The target is a DUF4468 domain-containing protein from Gammaproteobacteria.

Target sequence: MKKYLFTMVLGLFLIGCASVSPEQGVERIVEVDTSKSETFDKSLDWAARFYVDSKSVIEVKDAERGRIIGRGVLIISSSMGMREDLYAYTLQIDVKEDKARIKMNNIRPYAGKGGVSDPSYFEEEILEKMNSVAESFATALTADDDSW

Starting minibinder sequence: SREEKIEEAKELYEEIMDLLDKYYDNWDEEEGLGGLSEEEINRRENIMVDFILGYAKFKREGDDDILDEAISMGKDILAAQ

Predicted structure:
């Protein structure tokens, strides 16, 4: 009886852990029940699939520490698709025995483009897309492998 | 020499990667994290990540100016701890 009630309360608590801040970007902690090694492999697989064919690059893949660091790029479309603004950000993933953290921050206009708007102009859209990235990561880590 | 600088940068890289582990694992622990706000912890973490990306850029490009900047930045990070 006590274990059942405690588990329900704990489950509700975990849903609201994402951190959203315009200056600090997005941070999400994902609780997992897989080993650190398995969680890292899932994280690296997710990153490899998510950041293919973009201007993004994964610079650090440290399985021993459970650390992935790279750079991502977001595309913000406006004027019914006639205008696109590109924003770079820093990606950091850290993996532990029972959790992983994804952090996306240091948002800036993509490399050398003149006339690109300050990130604050598209703050809501940028954070919404970053939240979507964090949800994709969380889904990849918590999906049942047998259901693939 | 250039070889000595490369070895120094490599040592800084490993020390700062270890420091990141402490910030992630033990952000409210006593050694260097006690009393720091969440905002200050995040700021320090971000600077360490910027250093790591700079070192990775040196490894890709081999630019001596990037190497010098990385060494200076890494030393400043450790001195601030």
């Amino acid at each position: 009886m006590k274990k059942y009630l405690f588990t329900m309360v704990l489950g509700l608590f975990l849903i609201g852990c994402a951190s959203v801040s315009p200056e600090q970007g997005v941070e999400r902690i994902v609780e997992v029940d897989t080993s650190k090694s398995e969680t890292f492999d899932k994280s690296l697989d997710w990153a490899a699939r998510f950041y293919v064919d973009s201007k993004s690059v994964i610079e650090v893949k440290d399985a021993e520490r459970g650390r992935i660091i790279g750079r991502g790029v977001l595309i913000i479309s406006s004027s019914m698709g006639m205008r696109e603004d590109l924003y770079a950000y820093t990606l950091q993933i850290d993996v532990k025995e029972d959790k992983a953290r994804i952090k996306m921050n240091n948002i800036r206009p993509y490399a050398g483009k003149g006339g690109v708007s300050d990130p604050s102009y598209f703050e809501e859209e940028i954070l919404e897309k970053m939240n979507s990235v964090a949800e994709s990561f969380a889904t990849a880590l918590t999906a049942d492998d047998d259901s693939w | 020499s250039r070889e000595e600088k490369i070895e120094e940068a490599k040592e800084l890289y490993e020390e700062i990667m270890d420091l990141l582990d402490k910030y992630y694992d033990n952000w409210d622990e006593e050694e260097g994290l006690g009393g720091l706000s969440e905002e200050e912890i995040n700021r320090r973490e971000n600077i360490m990540v910027d250093f790591i990306l700079g070192y990775a850029k040196f490894k890709r490009e081999g630019d001596d100016d990037i190497l010098d900047e990385a060494i200076s930045m890494g030393k400043d990070i450790l001195a601030a701890q």

All structures and outcomes described here are model predictions, and none has been checked by experiment.

The first mutant changes Asp50 to Gln in helix 2 of the binder, where the aspartate forms a hydrogen bond with target Asn106. With this replacement, the binder is predicted to bind more strongly. Gln50 keeps that bond and adds one to target Thr90, probably because the longer amide can reach both residues. This mutant becomes the baseline, the design on which further replacements are made.

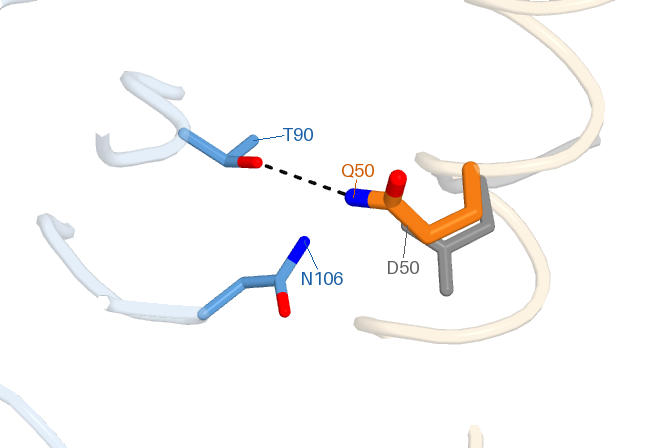
Binder Asp50 to Gln with target Thr90 and Asn106; in the close-ups, the old side chain is gray, the new one orange and target residues blue. Throughout, dashed lines are the polar contacts of just the one model drawn; the text follows the consensus of the predictions, so the two can differ.

Binder Ile52, which rests against target Ile69 from helix 2, is changed to Thr. The model indicates that this greatly weakens the interface. Thr52 still meets Ile69, so the contacts alone do not explain the loss, although a smaller, more polar side chain may cover this hydrophobic spot less well. Ile52 is retained.

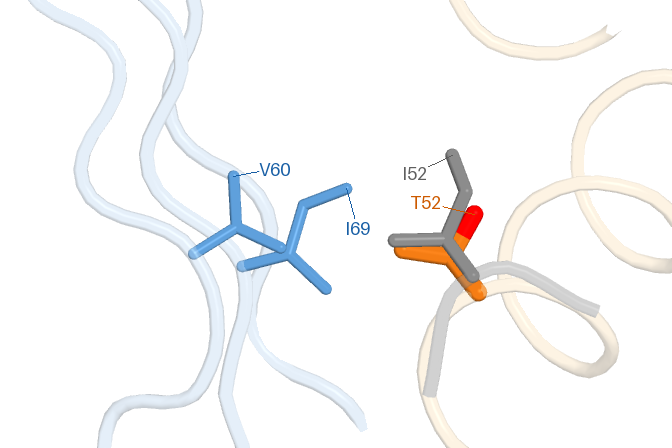
Binder Ile52 to Thr, with target Val60 and Ile69.

In binder helix 3, Met73 to Phe replaces a residue that has no lasting contact with the target. The mutant is predicted to perform on par with the baseline. Phe73 does not engage the target either, which probably accounts for the result, and Met73 stays.

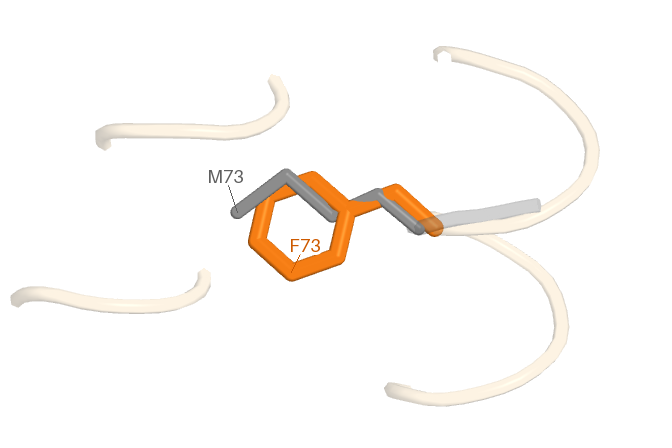
Binder Met73 to Phe, with no target residue near enough to show.

Glu38 to Leu removes a negative charge in binder helix 2 that lies near the similarly charged target Glu27. Of the two designs, the better predicted binder is the baseline. Leu38 finds no stable partner on the target, and the contacts leave the decline unexplained. Any relief of repulsion may be outweighed by a cost of placing a bulky hydrophobic group here. Glu38 is kept.

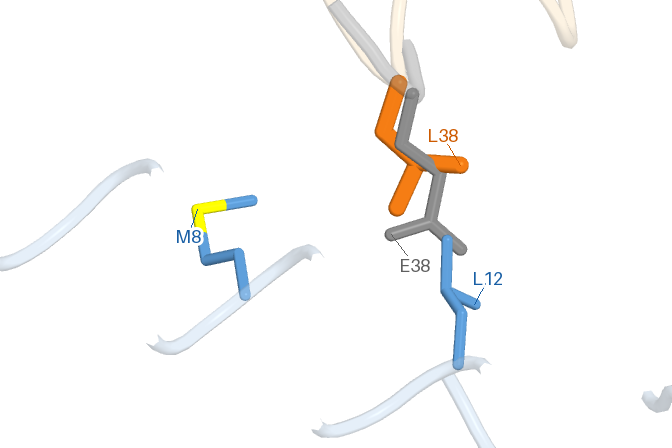
Binder Glu38 to Leu, with the earlier binder superposed on the new pose and target Met8 and Leu12 shown.

The next mutant changes Leu53 to Phe in binder helix 2, where the leucine lies against target Glu59 and Ile69. It is expected to match the baseline. The ring keeps these partners and extends to target Gly70, Arg71 and Thr90, and binder Val49 also reaches Thr90. However, binder Ile52 parts from target Ile69, so gains and losses may cancel. The replacement is not adopted.

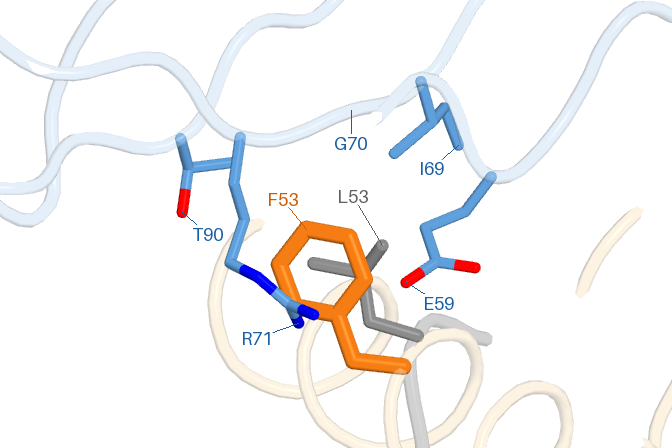
Binder Leu53 to Phe, with target Glu59, Ile69, Gly70, Arg71 and Thr90.

In binder helix 1, Tyr24 to Glu replaces a ring that sits against target Asp94, Lys96 and Arg101. So altered, the binder is predicted to bind about as strongly as before. Glu24 forms a salt bridge with target Arg67 and hydrogen bonds with Gln92 and, through the backbone, Lys96, but brings its charge close to Asp94. Binder Trp27 gains contact with target Lys96 and Lys99, while binder Asn42 loses its bond to target Lys103. The new interactions seem only to offset the costs, and the baseline is unchanged.

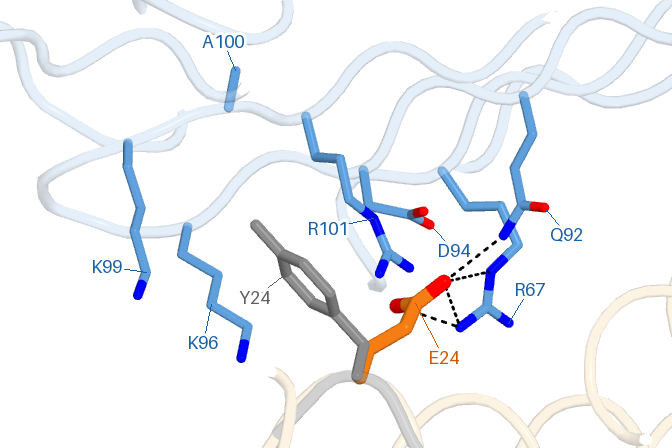
Binder Tyr24 to Glu, with target Arg67, Gln92, Asp94, Lys96, Lys99, Ala100 and Arg101.

Binder Tyr24 to Trp puts a larger ring at the same site beside target Asp94, Lys96 and Arg101. According to the model, this greatly strengthens the interface. Trp24 keeps those neighbors, adds target Ile29, Val95, Lys99 and Ala100, and hydrogen-bonds to the Val95 backbone, with a further backbone bond involving Lys96. Binder Leu20, Asp21 and Val49 gain interactions with target Arg67, Arg65 and Gln92, respectively, although binder Asp25 loses its salt bridge to target Lys96. The indole probably suits this site because it covers a broad surface while offering an NH to the target's main chain. The mutant, carrying Trp24 and Gln50, becomes the baseline.

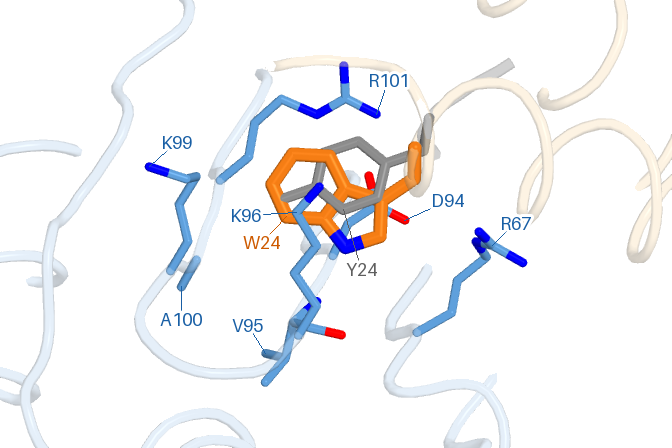
Binder Tyr24 to Trp, with target Arg67, Asp94, Val95, Lys96, Lys99, Ala100 and Arg101.

Asn42 to Ser shortens a side chain in binder helix 2 that hydrogen-bonds to target Lys103. Against the target, the mutant's computed performance is level with the baseline. Ser42 only grazes Lys103, and binder Glu38 no longer lies close to target Glu27. The bond may contribute little, or reduced repulsion may make up for it. Asn42 remains.

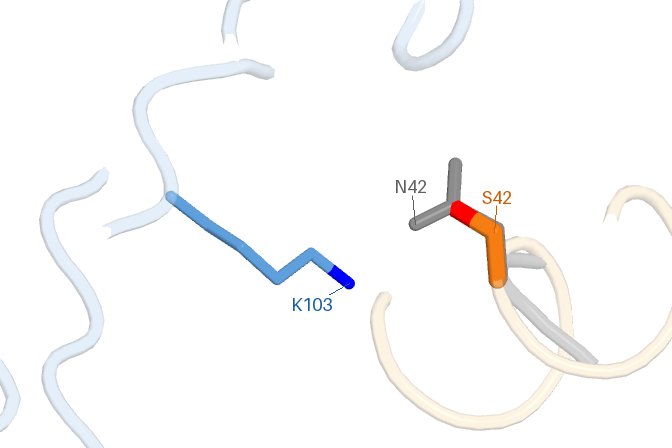
Binder Asn42 to Ser, with the earlier binder superposed on the new pose and target Lys103 shown.

Binder Leu20 in helix 1, which meets target Arg67 through both packing and a backbone hydrogen bond, is changed to Ile. Neither design emerges as the better predicted binder. Ile20 preserves the packing but not the bond. Binder Glu45 gains a hydrogen bond to target Gln92 while approaching the like charge of target Asp94, and binder Val49 loses touch with Gln92. These small shifts appear to balance, and Leu20 is kept.

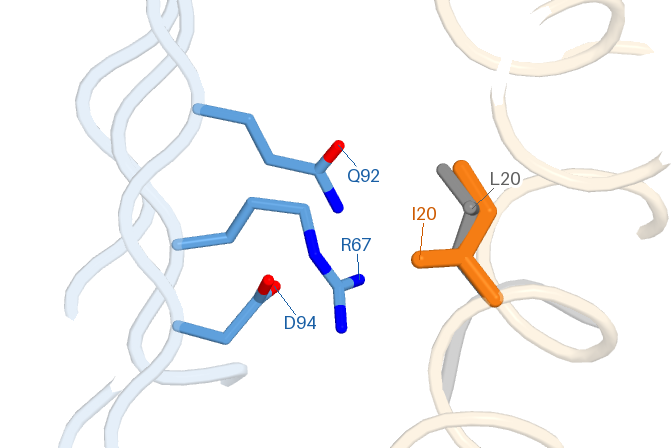
Binder Leu20 to Ile, with target Arg67, Gln92 and Asp94.

Asp18 to Pro replaces a residue in binder helix 1 that forms a salt bridge with target Arg65. This mutant is predicted to underperform the baseline. Pro18 hardly reaches Arg65, binder Glu14 loses its own salt bridge to that arginine, and binder Met17 loses its packing and backbone bond with target Arg67. Proline has neither a charge nor a backbone NH, so it probably distorts the helix as well as removing an ion pair. Asp18 stays.

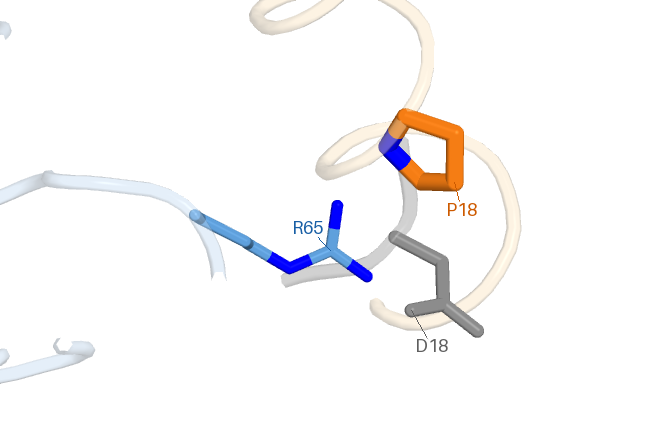
Binder Asp18 to Pro, with target Arg65.

Binder Leu53, which in the present baseline touches target Glu59, Ile69, Arg71 and Thr90, is changed to Lys. The resulting binder is expected to hold the target about as tightly. Lys53 lies along target Glu59, Ile69 and Thr90, forming a salt bridge with Glu59 and a hydrogen bond to the Gly70 backbone. Losses elsewhere may cancel these gains: binder Met17 and Gln50 give up hydrogen bonds to target Arg67 and Thr90, respectively, and binder Val49 leaves target Gln92. Leu53 is retained.

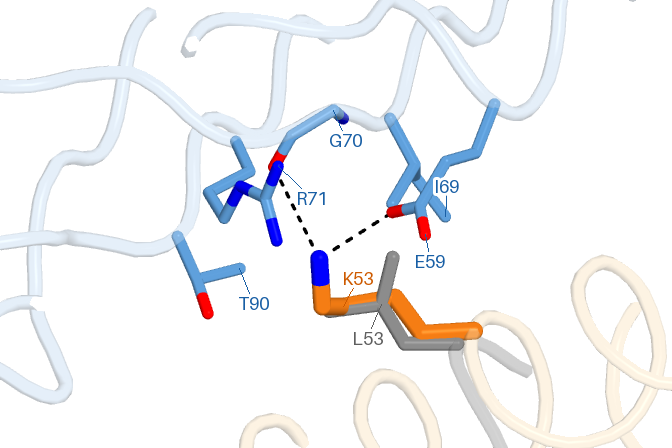
Binder Leu53 to Lys, with target Glu59, Ile69, Gly70, Arg71 and Thr90.

Binder Trp24 to Asp places a short acidic side chain where the indole contacts target Ile29, Asp94 through Lys96, and Lys99 through Arg101. In the model, the interface becomes much weaker. Asp24 forms salt bridges with target Arg67 and Arg101, and binder Asp25 regains its bridge to target Lys96, but the new carboxylate sits near target Asp94. The indole's contacts disappear, and binder Leu20, Asp21 and Trp27 also lose interactions. The added ion pairs apparently cannot replace this broad packing, so Trp24 is kept.

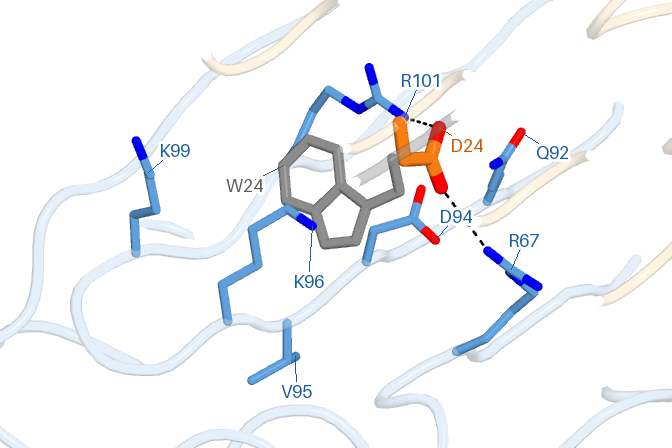
Binder Trp24 to Asp, with target Arg67, Gln92, Asp94, Val95, Lys96, Lys99 and Arg101.

Glu39 to Asp shortens a residue in binder helix 2 that only brushes target Gln24. The mutant is predicted to fare about as well as the baseline. Asp39 has no persistent target contact, and binder Arg60 comes near the like charge of target Arg71. Position 39 seems too peripheral for this conservative replacement to matter, and it is not carried forward.

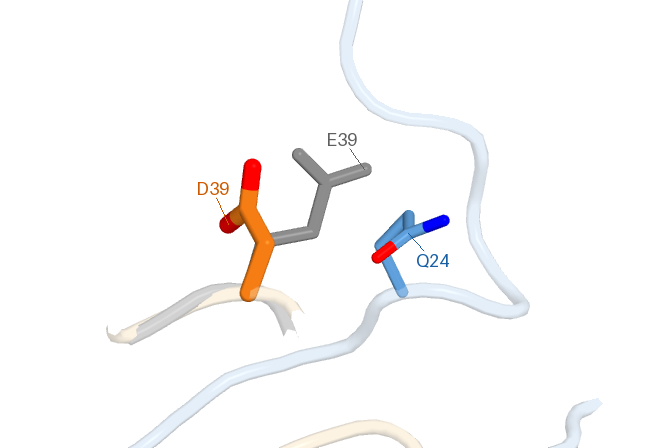
Binder Glu39 to Asp, with target Gln24.

Binder Glu38, still close to the negative charge of target Glu27, is next changed to Ala. Between mutant and baseline, the prediction favors neither. Ala38 escapes the repulsion but makes no lasting target contact. Removing this charge thus brings no benefit with either replacement, and the earlier decline may be specific to leucine, although the baselines differ. Glu38 remains.

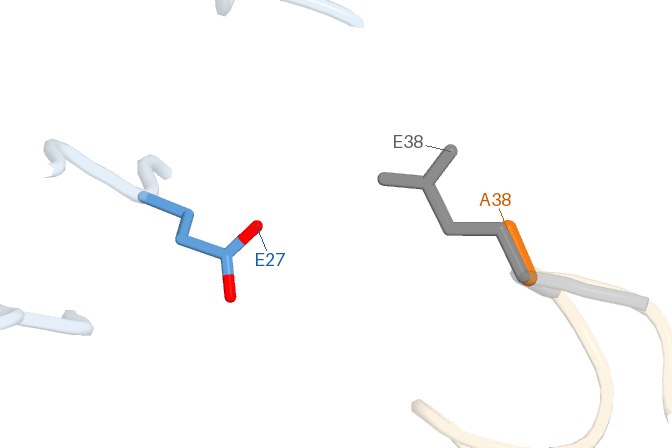
Binder Glu38 to Ala, with target Glu27.

Asn46 to Phe replaces an amide in binder helix 2 that hydrogen-bonds to target Lys103 and Asn105. The mutant matches the baseline in modelled binding. Phe46 instead lies against target Pro22, Glu23 and Asn106. Binder Gln50 loses its bonds to target Thr90 and Asn106, and binder Val49 its contact with target Gln92. The ring's packing may compensate for these losses, but the replacement is not adopted.

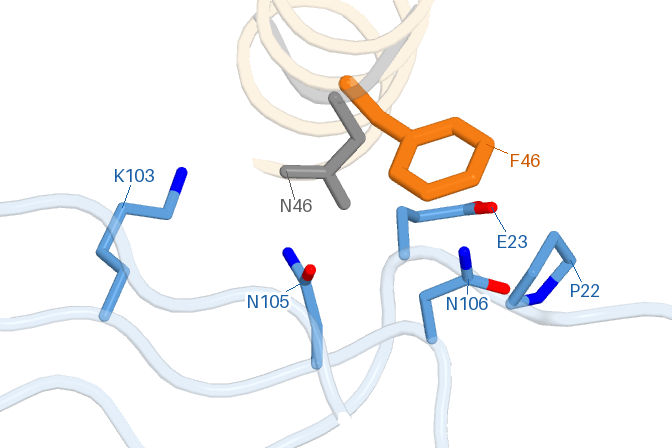
Binder Asn46 to Phe, with target Pro22, Glu23, Lys103, Asn105 and Asn106.

Binder Asn46 to Ser puts a small hydroxyl side chain in place of the same partner of target Lys103 and Asn105. With this replacement, predicted binding is about as strong as before. Ser46 does not consistently reach the target, and binder Gln50 again loses its bonds to target Thr90 and Asn106. As no new packing compensates here, this polar network appears dispensable in a binder that carries Trp24. Asn46 stays.

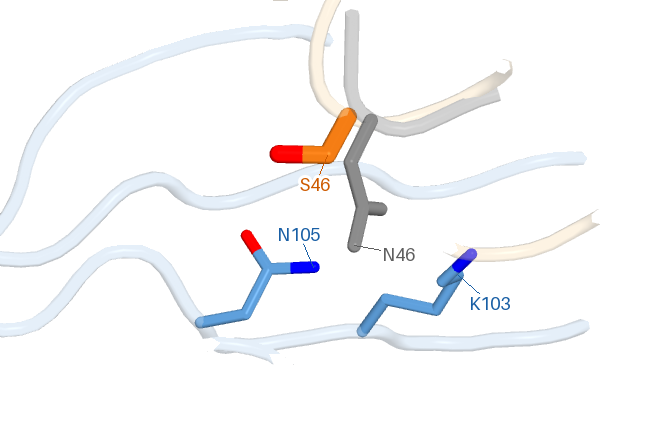
Binder Asn46 to Ser, with target Lys103 and Asn105.

Arg60 to Lys alters a residue in binder helix 2 that forms a salt bridge with target Glu59. The model suggests that this leaves the strength of the interface intact. Lys60 forms the same bridge, so either positive side chain seems to serve, and Arg60 is retained.

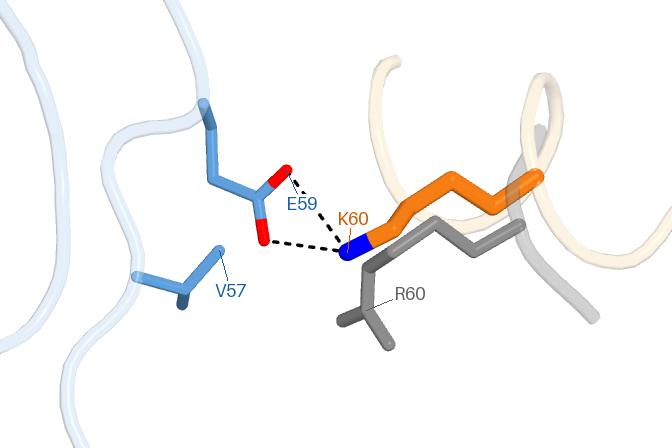
Binder Arg60 to Lys, with target Val57 and Glu59.

The best design overall carries Asp50 to Gln and Tyr24 to Trp. It is predicted to bind far better than the starting design, and its interface is modelled with confidence.

Final sequence: SREEKIEEAKELYEEIMDLLDKYWDNWDEEEGLGGLSEEEINRRENIMVQFILGYAKFKREGDDDILDEAISMGKDILAAQ

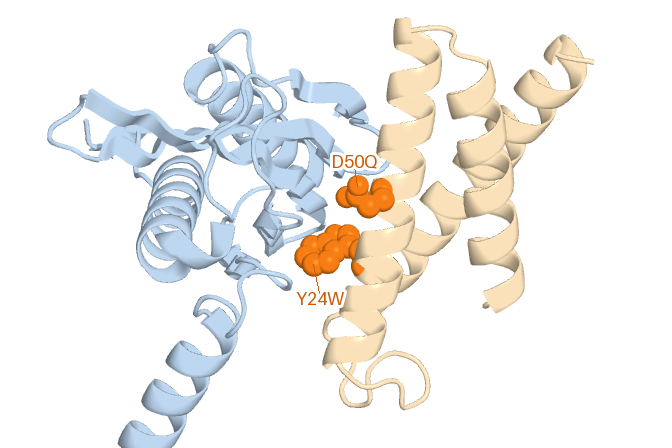
The whole final complex, with the target in pale blue, the binder in pale orange and the replaced side chains, binder Trp24 and Gln50, as orange spheres.

For this target, the predictions favor above all a tryptophan at binder position 24, covering target Ile29 and the strand residues around Lys96 and Arg101 while bonding to the Val95 backbone. They also favor an unbroken helix 1, with acidic residues at binder positions 14, 18 and 21 facing target Arg65, and hydrophobic residues at 17 and 20 against target Arg67.

In binder helix 2, the predictions favor isoleucine at 52 against target Ile69, and glutamine over aspartate at 50, although its hydrogen bonds appear less important once Trp24 is present. Binder Glu45 pairs with target Arg101 and Lys103, and binder Val49 meets target Ile69 and Gln92, but neither position is varied. Either Arg or Lys at binder position 60 complements target Glu59, and binder positions 39, 42, 46, 53 and 73 accept the replacements tried without gain. The binder replacements that the predictions disfavor are aspartate in place of Trp24, a small polar residue such as threonine at 52, proline at 18 and leucine at 38.